# Minibinder variants against a MarR family regulator

The target is a MarR family winged helix-turn-helix transcriptional regulator from Actinomycetes.

Target sequence: MATAPTGESAELRAALLAGQRFRQAVADHVGLSLSATVALGHLADAGGRLSPGELAERMLVRSGTLTAVIDRLARAGHVERRPQQQDRRRVLVVLTPSGRRVAAYAQQHMERALTAAQTTPASRRWLATLAQALNEEADRVQGRSSVGAPSPHRGRAGS

Starting minibinder: MEIEIELVNARYDEKLGFVIFEFELTTEDGEEFEAEVIFGLEEIYIFIYEYDENGNIIKEKSYEGEITDEDKEEIAEERLQEVAEEAIEELR

The predicted pose of the binder on its target:
């Protein structure tokens, strides 16, 4: 098993900076905050509807901070809150047609970048592996610093 | 299943750079759905919606299609026809 070189990889640092710049450019173009634009992407990836808790999990944030993001998206006409049929005390955040169009705009630019980089199914799977490794390391960093504040688990099994 | 597809609007969204065709779908049983076929830079996006009496989205399906250079209105209807039956069956 190969190990990373000593020190930070210049390629990874450049990719992270480019990704951050890309996401901000899309957000600026569509007139939304970065977090709102990211939320639209997660909603689209999930088929157009998620509970606020599911959306928070995908965004790796606390659900309390997400309320303002959802409110901004609703005011912009990109999402609606809908009661769930089985439990009307619970709500879903549902993409509107305008929200789907904004999410499609962002996705097309991402796909265009992947095409320009000549990605393959294998390299895209490798990107998924890298994302998992980065998320796991982020969890370790957050967990080591949380004296007296428990971290929520992702993908928690029911109890 | 027989599905009638009617183009009801065509427009350009300057902010997003999308050519958008809006359709109404009607099944032989009289069920009605709305759809958008959107021409992006390299792909066509197809969204099919079911609304309740109050205008709220009940259910939705999305598809992506291959883009071509020609006659966007005709291509939009063709791509929508290719997925409409599956989408409606899944929305039921």
């Amino acid at each position: 098993m190969a190990t990373a070189p000593t020190g930070e990889s210049a390629e990874l640092r450049a990719a992270l900076l480019a990704g951050q710049r890309f996401r901000q450019a899309v957000a600026d173009h569509v007139g939304l905050s970065l977090s709102a634009t990211v939320a639209l992407g997660h909603l689209a990836d999930a088929g157009g509807r998620l509970s606020p808790g599911e959306l928070a999990e995908r965004m790796l944030v606390r659900s309390g901070t997400l309320t303002a993001v959802i409110d901004r998206l609703a005011r912009a006409g990109h999402v609606e809150r809908r009661p769930q049929q089985q439990d009307r005390r619970r709500v879903l955040v549902v993409l509107t047609p305008s929200g789907r169009r904004v999410a499609a705009y962002a996705q097309q630019h991402m796909e265009r970048a992947l095409t320009a980089a000549q990605t393959t199914p294998a390299s895209r799977r490798w990107l998924a592996t890298l994302a998992q490794a980065l998320n796991e390391e982020a969890d370790r960093v957050q967990g080591r610093s949380s004296v007296g504040a428990p971290s929520p688990h992702r993908g928690r099994a029911g109890s | 299943m027989e599905i009638e597809i009617e183009l009801v609007n065509a427009r350009y969204d300057e902010k997003l750079g999308f050519v958008i065709f809006e359709f109404e779908l009607t099944t032989e049983d009289g069920e009605e759905f709305e759809a958008e076929v959107i021409f992006g830079l390299e792909e066509i996006y197809i969204f099919i919606y079911e609304y309740d009496e109050n205008g709220n989205i009940i259910k939705e399906k999305s598809y992506e299609g291959e883009i071509t250079d020609e006659d966007k209105e005709e291509i939009a209807e063709e791509r929508l026809q290719e997925v409409a039956e599956e989408a409606i069956e899944e929305l039921r």

All structures and binding effects described here are computed predictions, and none has been measured.

## The binder's sheet and flanking loops

The first variant is F47->R/N56->D. In the starting design, binder F47 lies on a strand against target R100, and N56 sits in a loop against target R82. Predicted binding is much weaker, and no reliable pose emerges. An arginine facing R100 could be repelled, though either swap may be responsible. The starting design remains the incumbent.

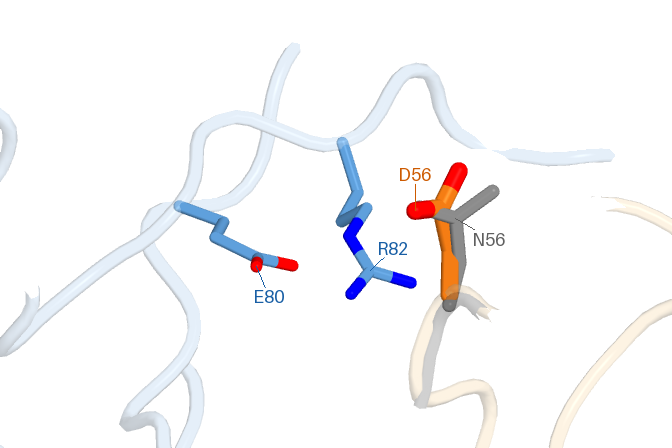
The N56->D swap near target E80 and R82, with the old side chain gray, the new one orange and target residues blue. In every panel, a dashed line is a polar contact in that particular model; the text goes by what most predictions agree on, which may be fewer bonds.

In L16->W/E36->D, the binder's loop leucine starts out nestled against target R101, V102 and Y105, while the strand glutamate forms a salt bridge with R101. This pair is predicted to destabilize the complex severely, leaving its geometry uncertain. Tryptophan may be too bulky, or the shorter aspartate may fall short of R101.

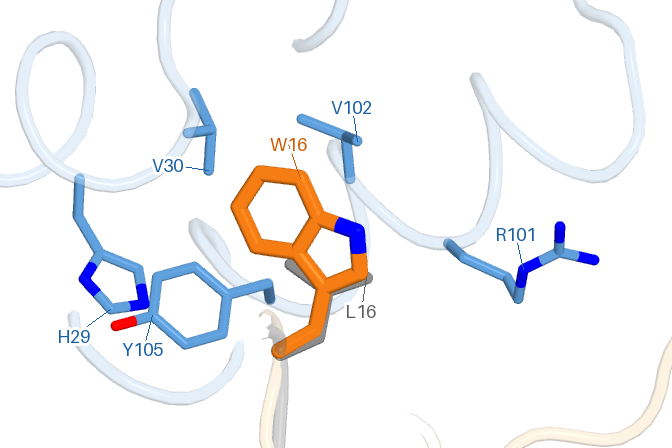
L16->W overlaid on the earlier pose, with target H29, V30, R101, V102 and Y105.

Y45->F removes the hydroxyl from a binder strand residue resting on target A104. Predicted affinity is essentially unchanged, so the incumbent keeps tyrosine. The phenylalanine still covers A104 and also reaches target Q108, suggesting that the ring matters more than its hydroxyl.

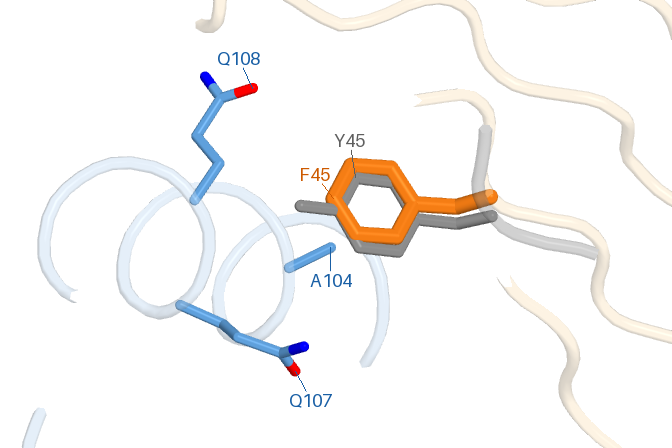
Y45->F beside target A104, Q107 and Q108.

N56->H/K59->G changes the binder residue against target R82 and a strand lysine that only grazes target R49. The variant is expected to be a stronger binder and becomes the incumbent. H56 keeps the packing on R82 and adds a hydrogen bond to it, while G59 remains peripheral and binder I58 loses its backbone hydrogen bond to R49. The histidine's bond is a plausible cause, but removing a positive charge near an arginine could also help.

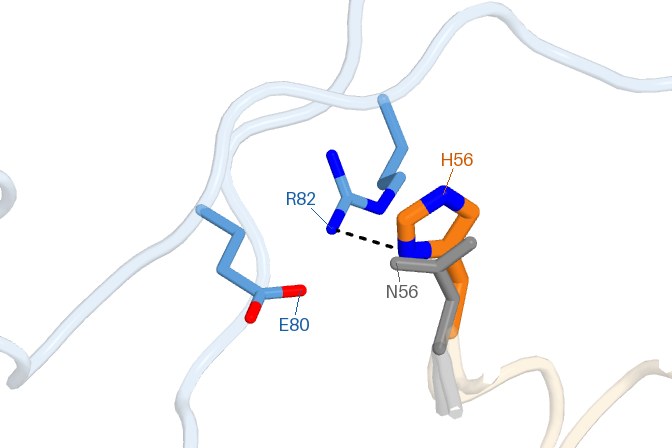
N56->H beside target E80 and R82.

## Around target V30, Y105 and Q108

G40->L adds a side chain to a binder loop position that scarcely meets target Q108. Predicted binding is weaker. L40 packs against target Y105 and Q108, and binder E43 and Y45 also gain contacts with Q108. However, binder L41 loses its backbone hydrogen bond to Q108, and L16 comes away from target R101 and V102. The added bulk seems to displace contacts worth more than those it creates.

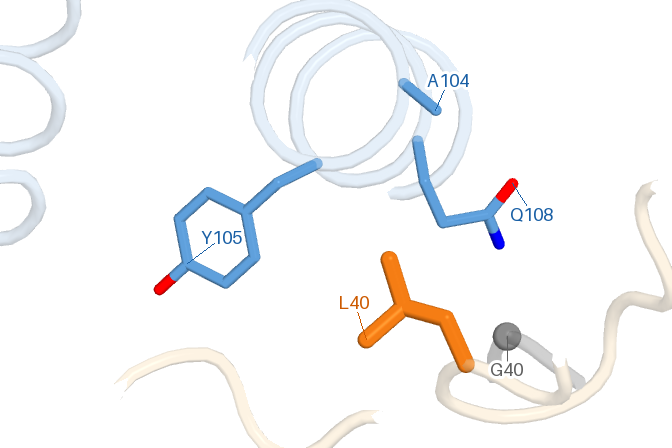
G40->L among target A104, Y105 and Q108.

Next comes K15->R/I38->V. Binder K15 lies against target V30 and hydrogen-bonds through its backbone to H29, while I38 packs on target R101 from a strand. Predicted affinity hardly moves, and neither swap is kept. Both new residues preserve these contacts, and R15 adds a hydrogen bond to the H29 backbone. At target R82, binder I57 gains a backbone hydrogen bond as H56 loses its bond, so gains and losses may cancel.

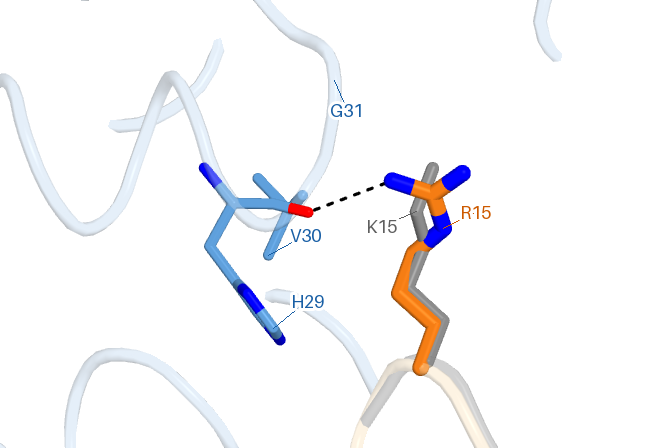
K15->R beside target H29, V30 and G31.

F18->Q replaces a binder strand ring that spans target A104, Y105 and Q108. The variant is expected to be a weaker binder. Glutamine hydrogen-bonds to the backbone of target R101 but gives up the ring's packing. Elsewhere, binder D52 gains a salt bridge to target R82 and E60 loses one to R100. A polar bond is probably poor compensation for uncovering this largely nonpolar stretch of helix.

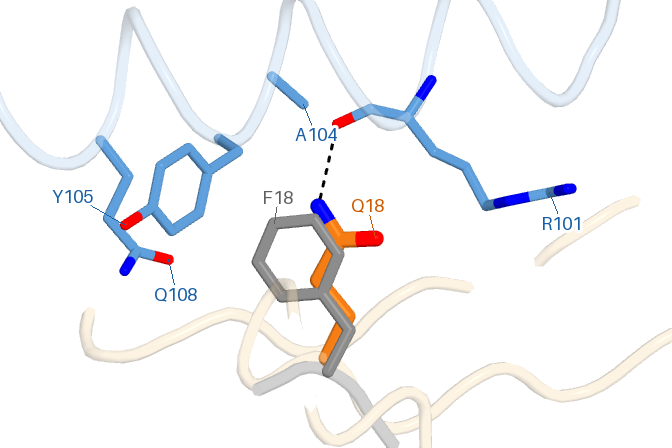
F18->Q facing target R101, A104, Y105 and Q108.

L16->A/Y45->R alters the binder leucine against target R101, V102 and Y105, along with the ring over target A104. Predicted affinity is far lower, with no dependable pose to inspect. Alanine would cover less of the leucine's patch, and arginine would bring positive charge to an arginine-rich helix; either could account for the drop.

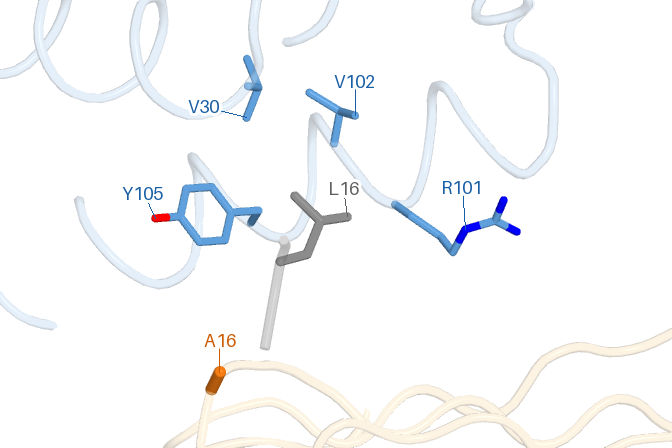
L16->A overlaid on the earlier pose, with target V30, R101, V102 and Y105.

## Around target P97 and R100, and along the helix

I57->V/S62->A trims a binder loop residue lying on target V94 and P97, and a strand serine that just brushes target R100. Together the swaps are predicted to stabilize the complex, and both enter the incumbent. V57 retains only the P97 contact, and A62 stays marginal. Binder H56 gains a hydrogen bond to target E80, and I58 recovers its backbone bond to target R49. A smaller residue at 57 may let the loop settle better, although the two swaps cannot be separated.

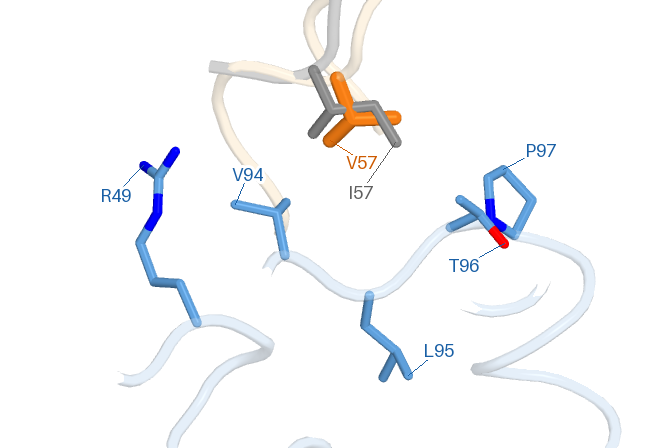
I57->V near target R49, V94, L95, T96 and P97.

At this stage binder L16 touches target R101 and Y105, and F47 touches target R100 and A104. With L16->E/F47->W, predicted binding is far weaker and the binder cannot be placed reliably. Despite the nearby arginine, glutamate may be costly to bury in the leucine's place, and tryptophan may crowd the helix.

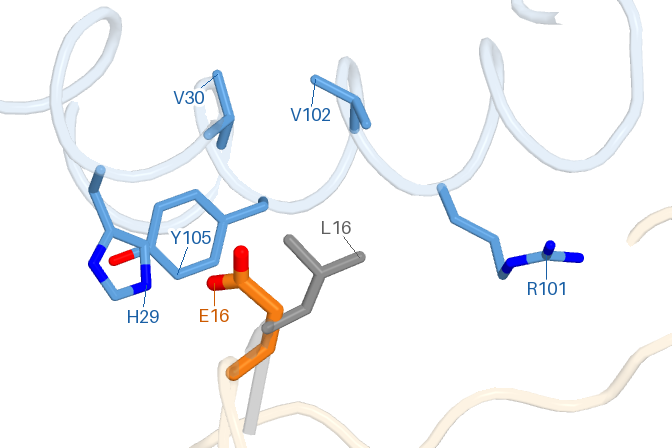
L16->E overlaid on the earlier pose, with target H29, V30, R101, V102 and Y105.

E60->S changes a binder strand glutamate that forms a salt bridge with target R100. Predicted affinity is higher, making this the new incumbent. Serine hydrogen-bonds to R100, binder Y49 gains packing on that arginine, and V57 moves from target P97 toward E80 and V94. A short polar side chain may satisfy R100 while leaving its neighbors room to fit, so a salt bridge is not automatically the best way to meet a charge.

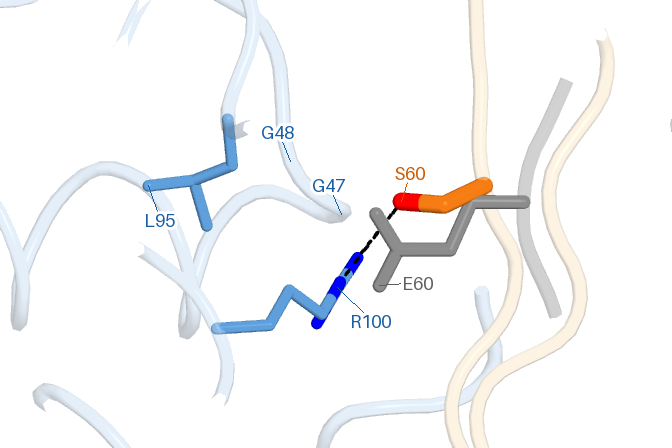
E60->S near target G47, G48, L95 and R100.

I20->V/F47->D pairs a binder strand position in glancing contact with target R101 and the ring on target R100 and A104. The variant is expected to be a much weaker binder. V20 remains marginal, D47 touches R100 without a salt bridge and leaves A104, and binder V57 loses packing on target E80 and T96. Losing the ring is the likelier cause, since its flat face can cover both an arginine's stalk and an alanine, but it is not tested alone.

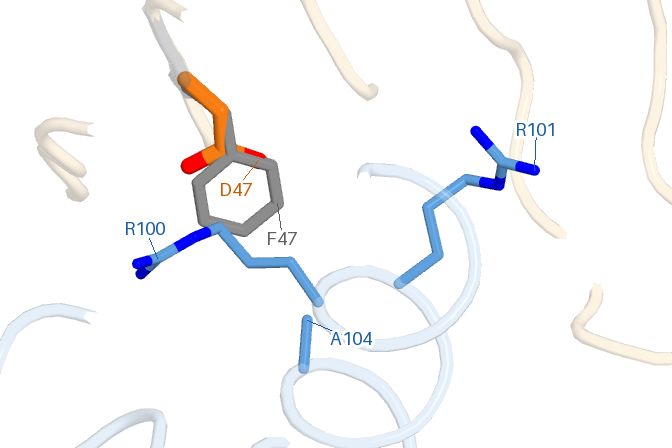
F47->D facing target R100, R101 and A104.

K15->M removes the charge from the binder residue that meets target H29 and V30. Predicted binding is about the same, and lysine stays. Methionine keeps both the backbone hydrogen bond and the packing, although binder E42 loses target R112 and F18 loses Q108. Lysine, arginine and methionine all seem to serve here, probably because each offers V30 a long nonpolar stalk.

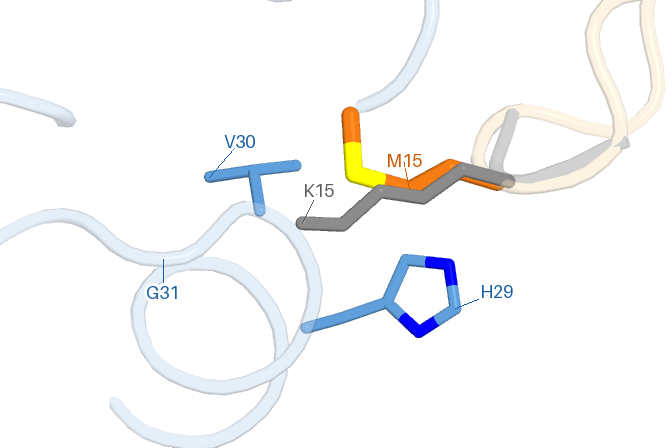
K15->M beside target H29, V30 and G31.

S60->L/A62->Y enlarges the binder serine bonded to target R100 and the alanine at that arginine's fringe. The pair is predicted to destabilize the complex greatly. L60 packs on R100 without the hydrogen bond, and Y62 finds no lasting partner. Binder F18, F47 and D52 lose contacts with target Q108, A104 and R82, respectively. The extra bulk may unseat the sheet, though neither swap is isolated.

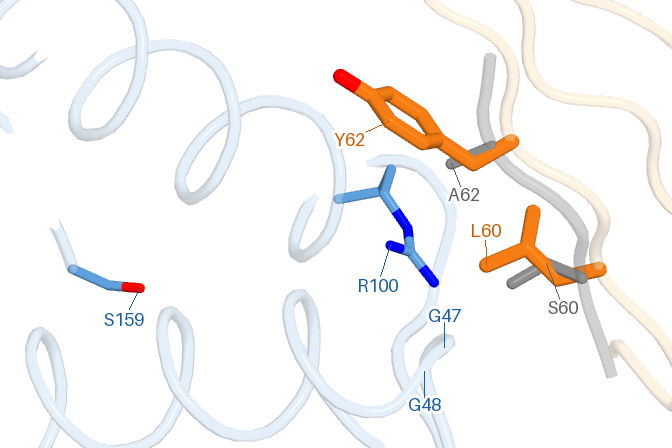
S60->L/A62->Y near target G47, G48 and R100.

## The edges of the interface

E43->T changes a binder loop glutamate that lightly touches target E111. Predicted affinity is little changed, and the incumbent stands. Threonine makes no persistent target contact, and binder E42 loses its packing on target R112. Separating like charges might seem useful, but these glutamates are probably too loosely associated for it to matter.

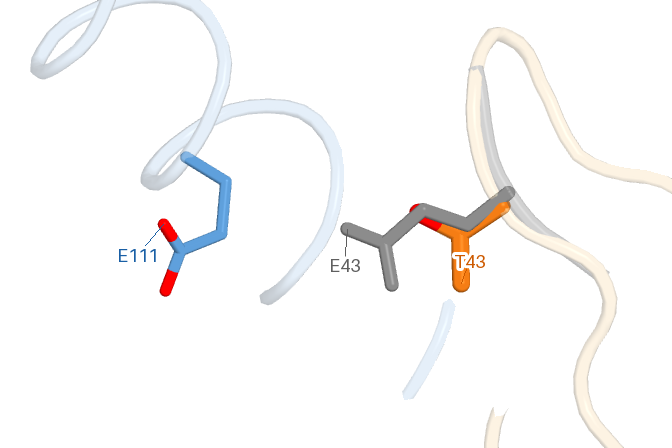
E43->T near target E111.

E43->D/Y51->W shortens that same glutamate and enlarges a binder strand tyrosine that skims target P97. Predicted binding is weaker. D43 has no steady partner, while W51 packs on P97. Binder I20 and H56 gain packing too, but F18, E42 and F47 lose theirs on target Q108, R112 and A104, respectively. The larger ring may tilt the binder away from the helix, although the aspartate could contribute.

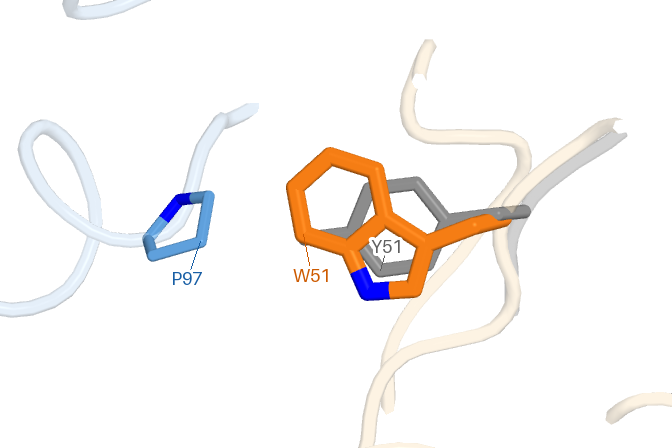
Y51->W beside target P97.

In L41->P/A62->P, the binder's loop leucine initially packs on target Q108 and R112 and hydrogen-bonds to Q108 through its backbone, while A62 just reaches target R100. Predicted affinity is much lower. P41 only grazes Q108, P62 stays peripheral, and binder K15 and F47 lose packing on target V30 and A104. Proline restricts the backbone and has no amide hydrogen to donate, so it could disrupt the loop at 41, the strand at 62, or both.

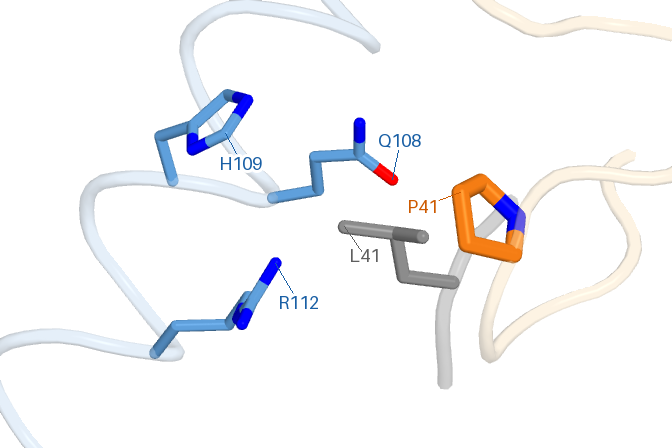
L41->P beside target Q108, H109 and R112.

V57->K/K61->R changes a binder valine that packs on target E80, V94 and T96 and bonds to E80 through its backbone, plus a strand lysine with no regular target contact. This variant is expected to be a far weaker binder. The pose shifts, neither new residue holds onto the target, and binder E42 and F47 lose target R112 and A104. Lysine may fit the valine's snug site poorly, especially near target R82, though a role for R61 cannot be excluded.

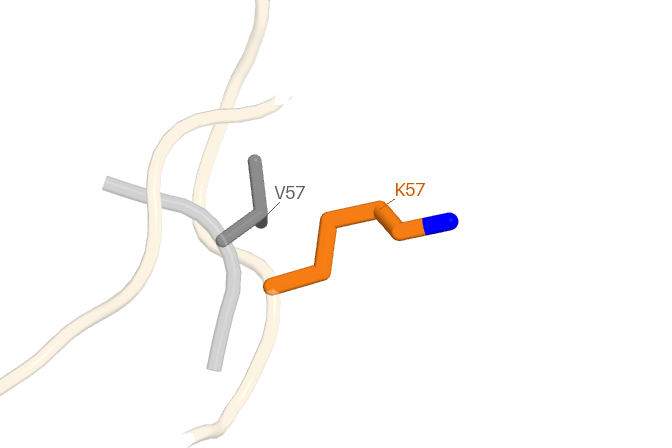
V57->K with the old binder overlaid on the new pose, where no target residue is close enough to draw.

## What this target wants from a binder

The best design carries N56->H/I57->V/K59->G/E60->S/S62->A. Its interface is modelled with confidence, and its predicted binding is much stronger than that of the starting design.

Final sequence: MEIEIELVNARYDEKLGFVIFEFELTTEDGEEFEAEVIFGLEEIYIFIYEYDENGHVIGSKAYEGEITDEDKEEIAEERLQEVAEEAIEELR

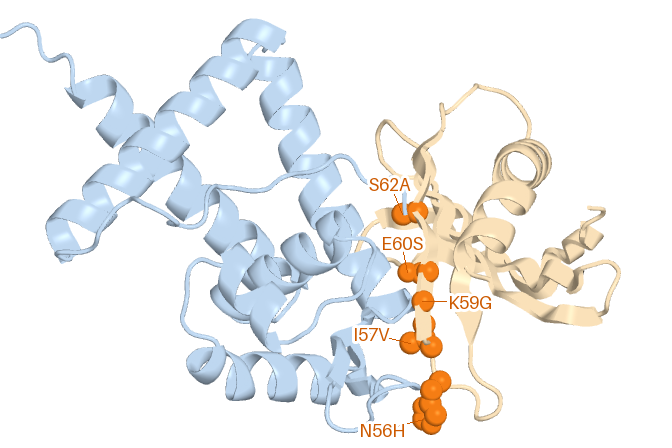
The final complex, with the target pale blue, the binder pale orange and side chains that differ from the start as orange spheres.

The predictions favor nonpolar coverage of the target helix from R100 to R112. That means leucine at binder positions 16 and 41, phenylalanine at 18 and 47, and either tyrosine or phenylalanine at 45, with Y49 covering target P97 and R100. The evidence is most direct for 18 and 45, because swaps at 16, 41 and 47 always come in pairs.

Around this core, binder E36, E42 and D52 form salt bridges with target R101, R112 and R82, while target R100 is better served by a small polar serine at binder position 60. Beside the target's strands, the models favor histidine at 56 and a compact valine at 57, each adopted alongside another swap. Backbone hydrogen bonds from binder residues 15, 41, 57 and 58 hold the edges. Position 15 accepts several long side chains, and 43 tolerates threonine.

The predictions argue against bulk at binder position 40 and against trading the ring at 18 for a polar group. Paired swaps also suggest avoiding charges at 16, 47 and 57, large residues at 51, 60 and 62, and proline at 41 or 62. A new contact appears worthwhile only when the existing packing along the helix survives it.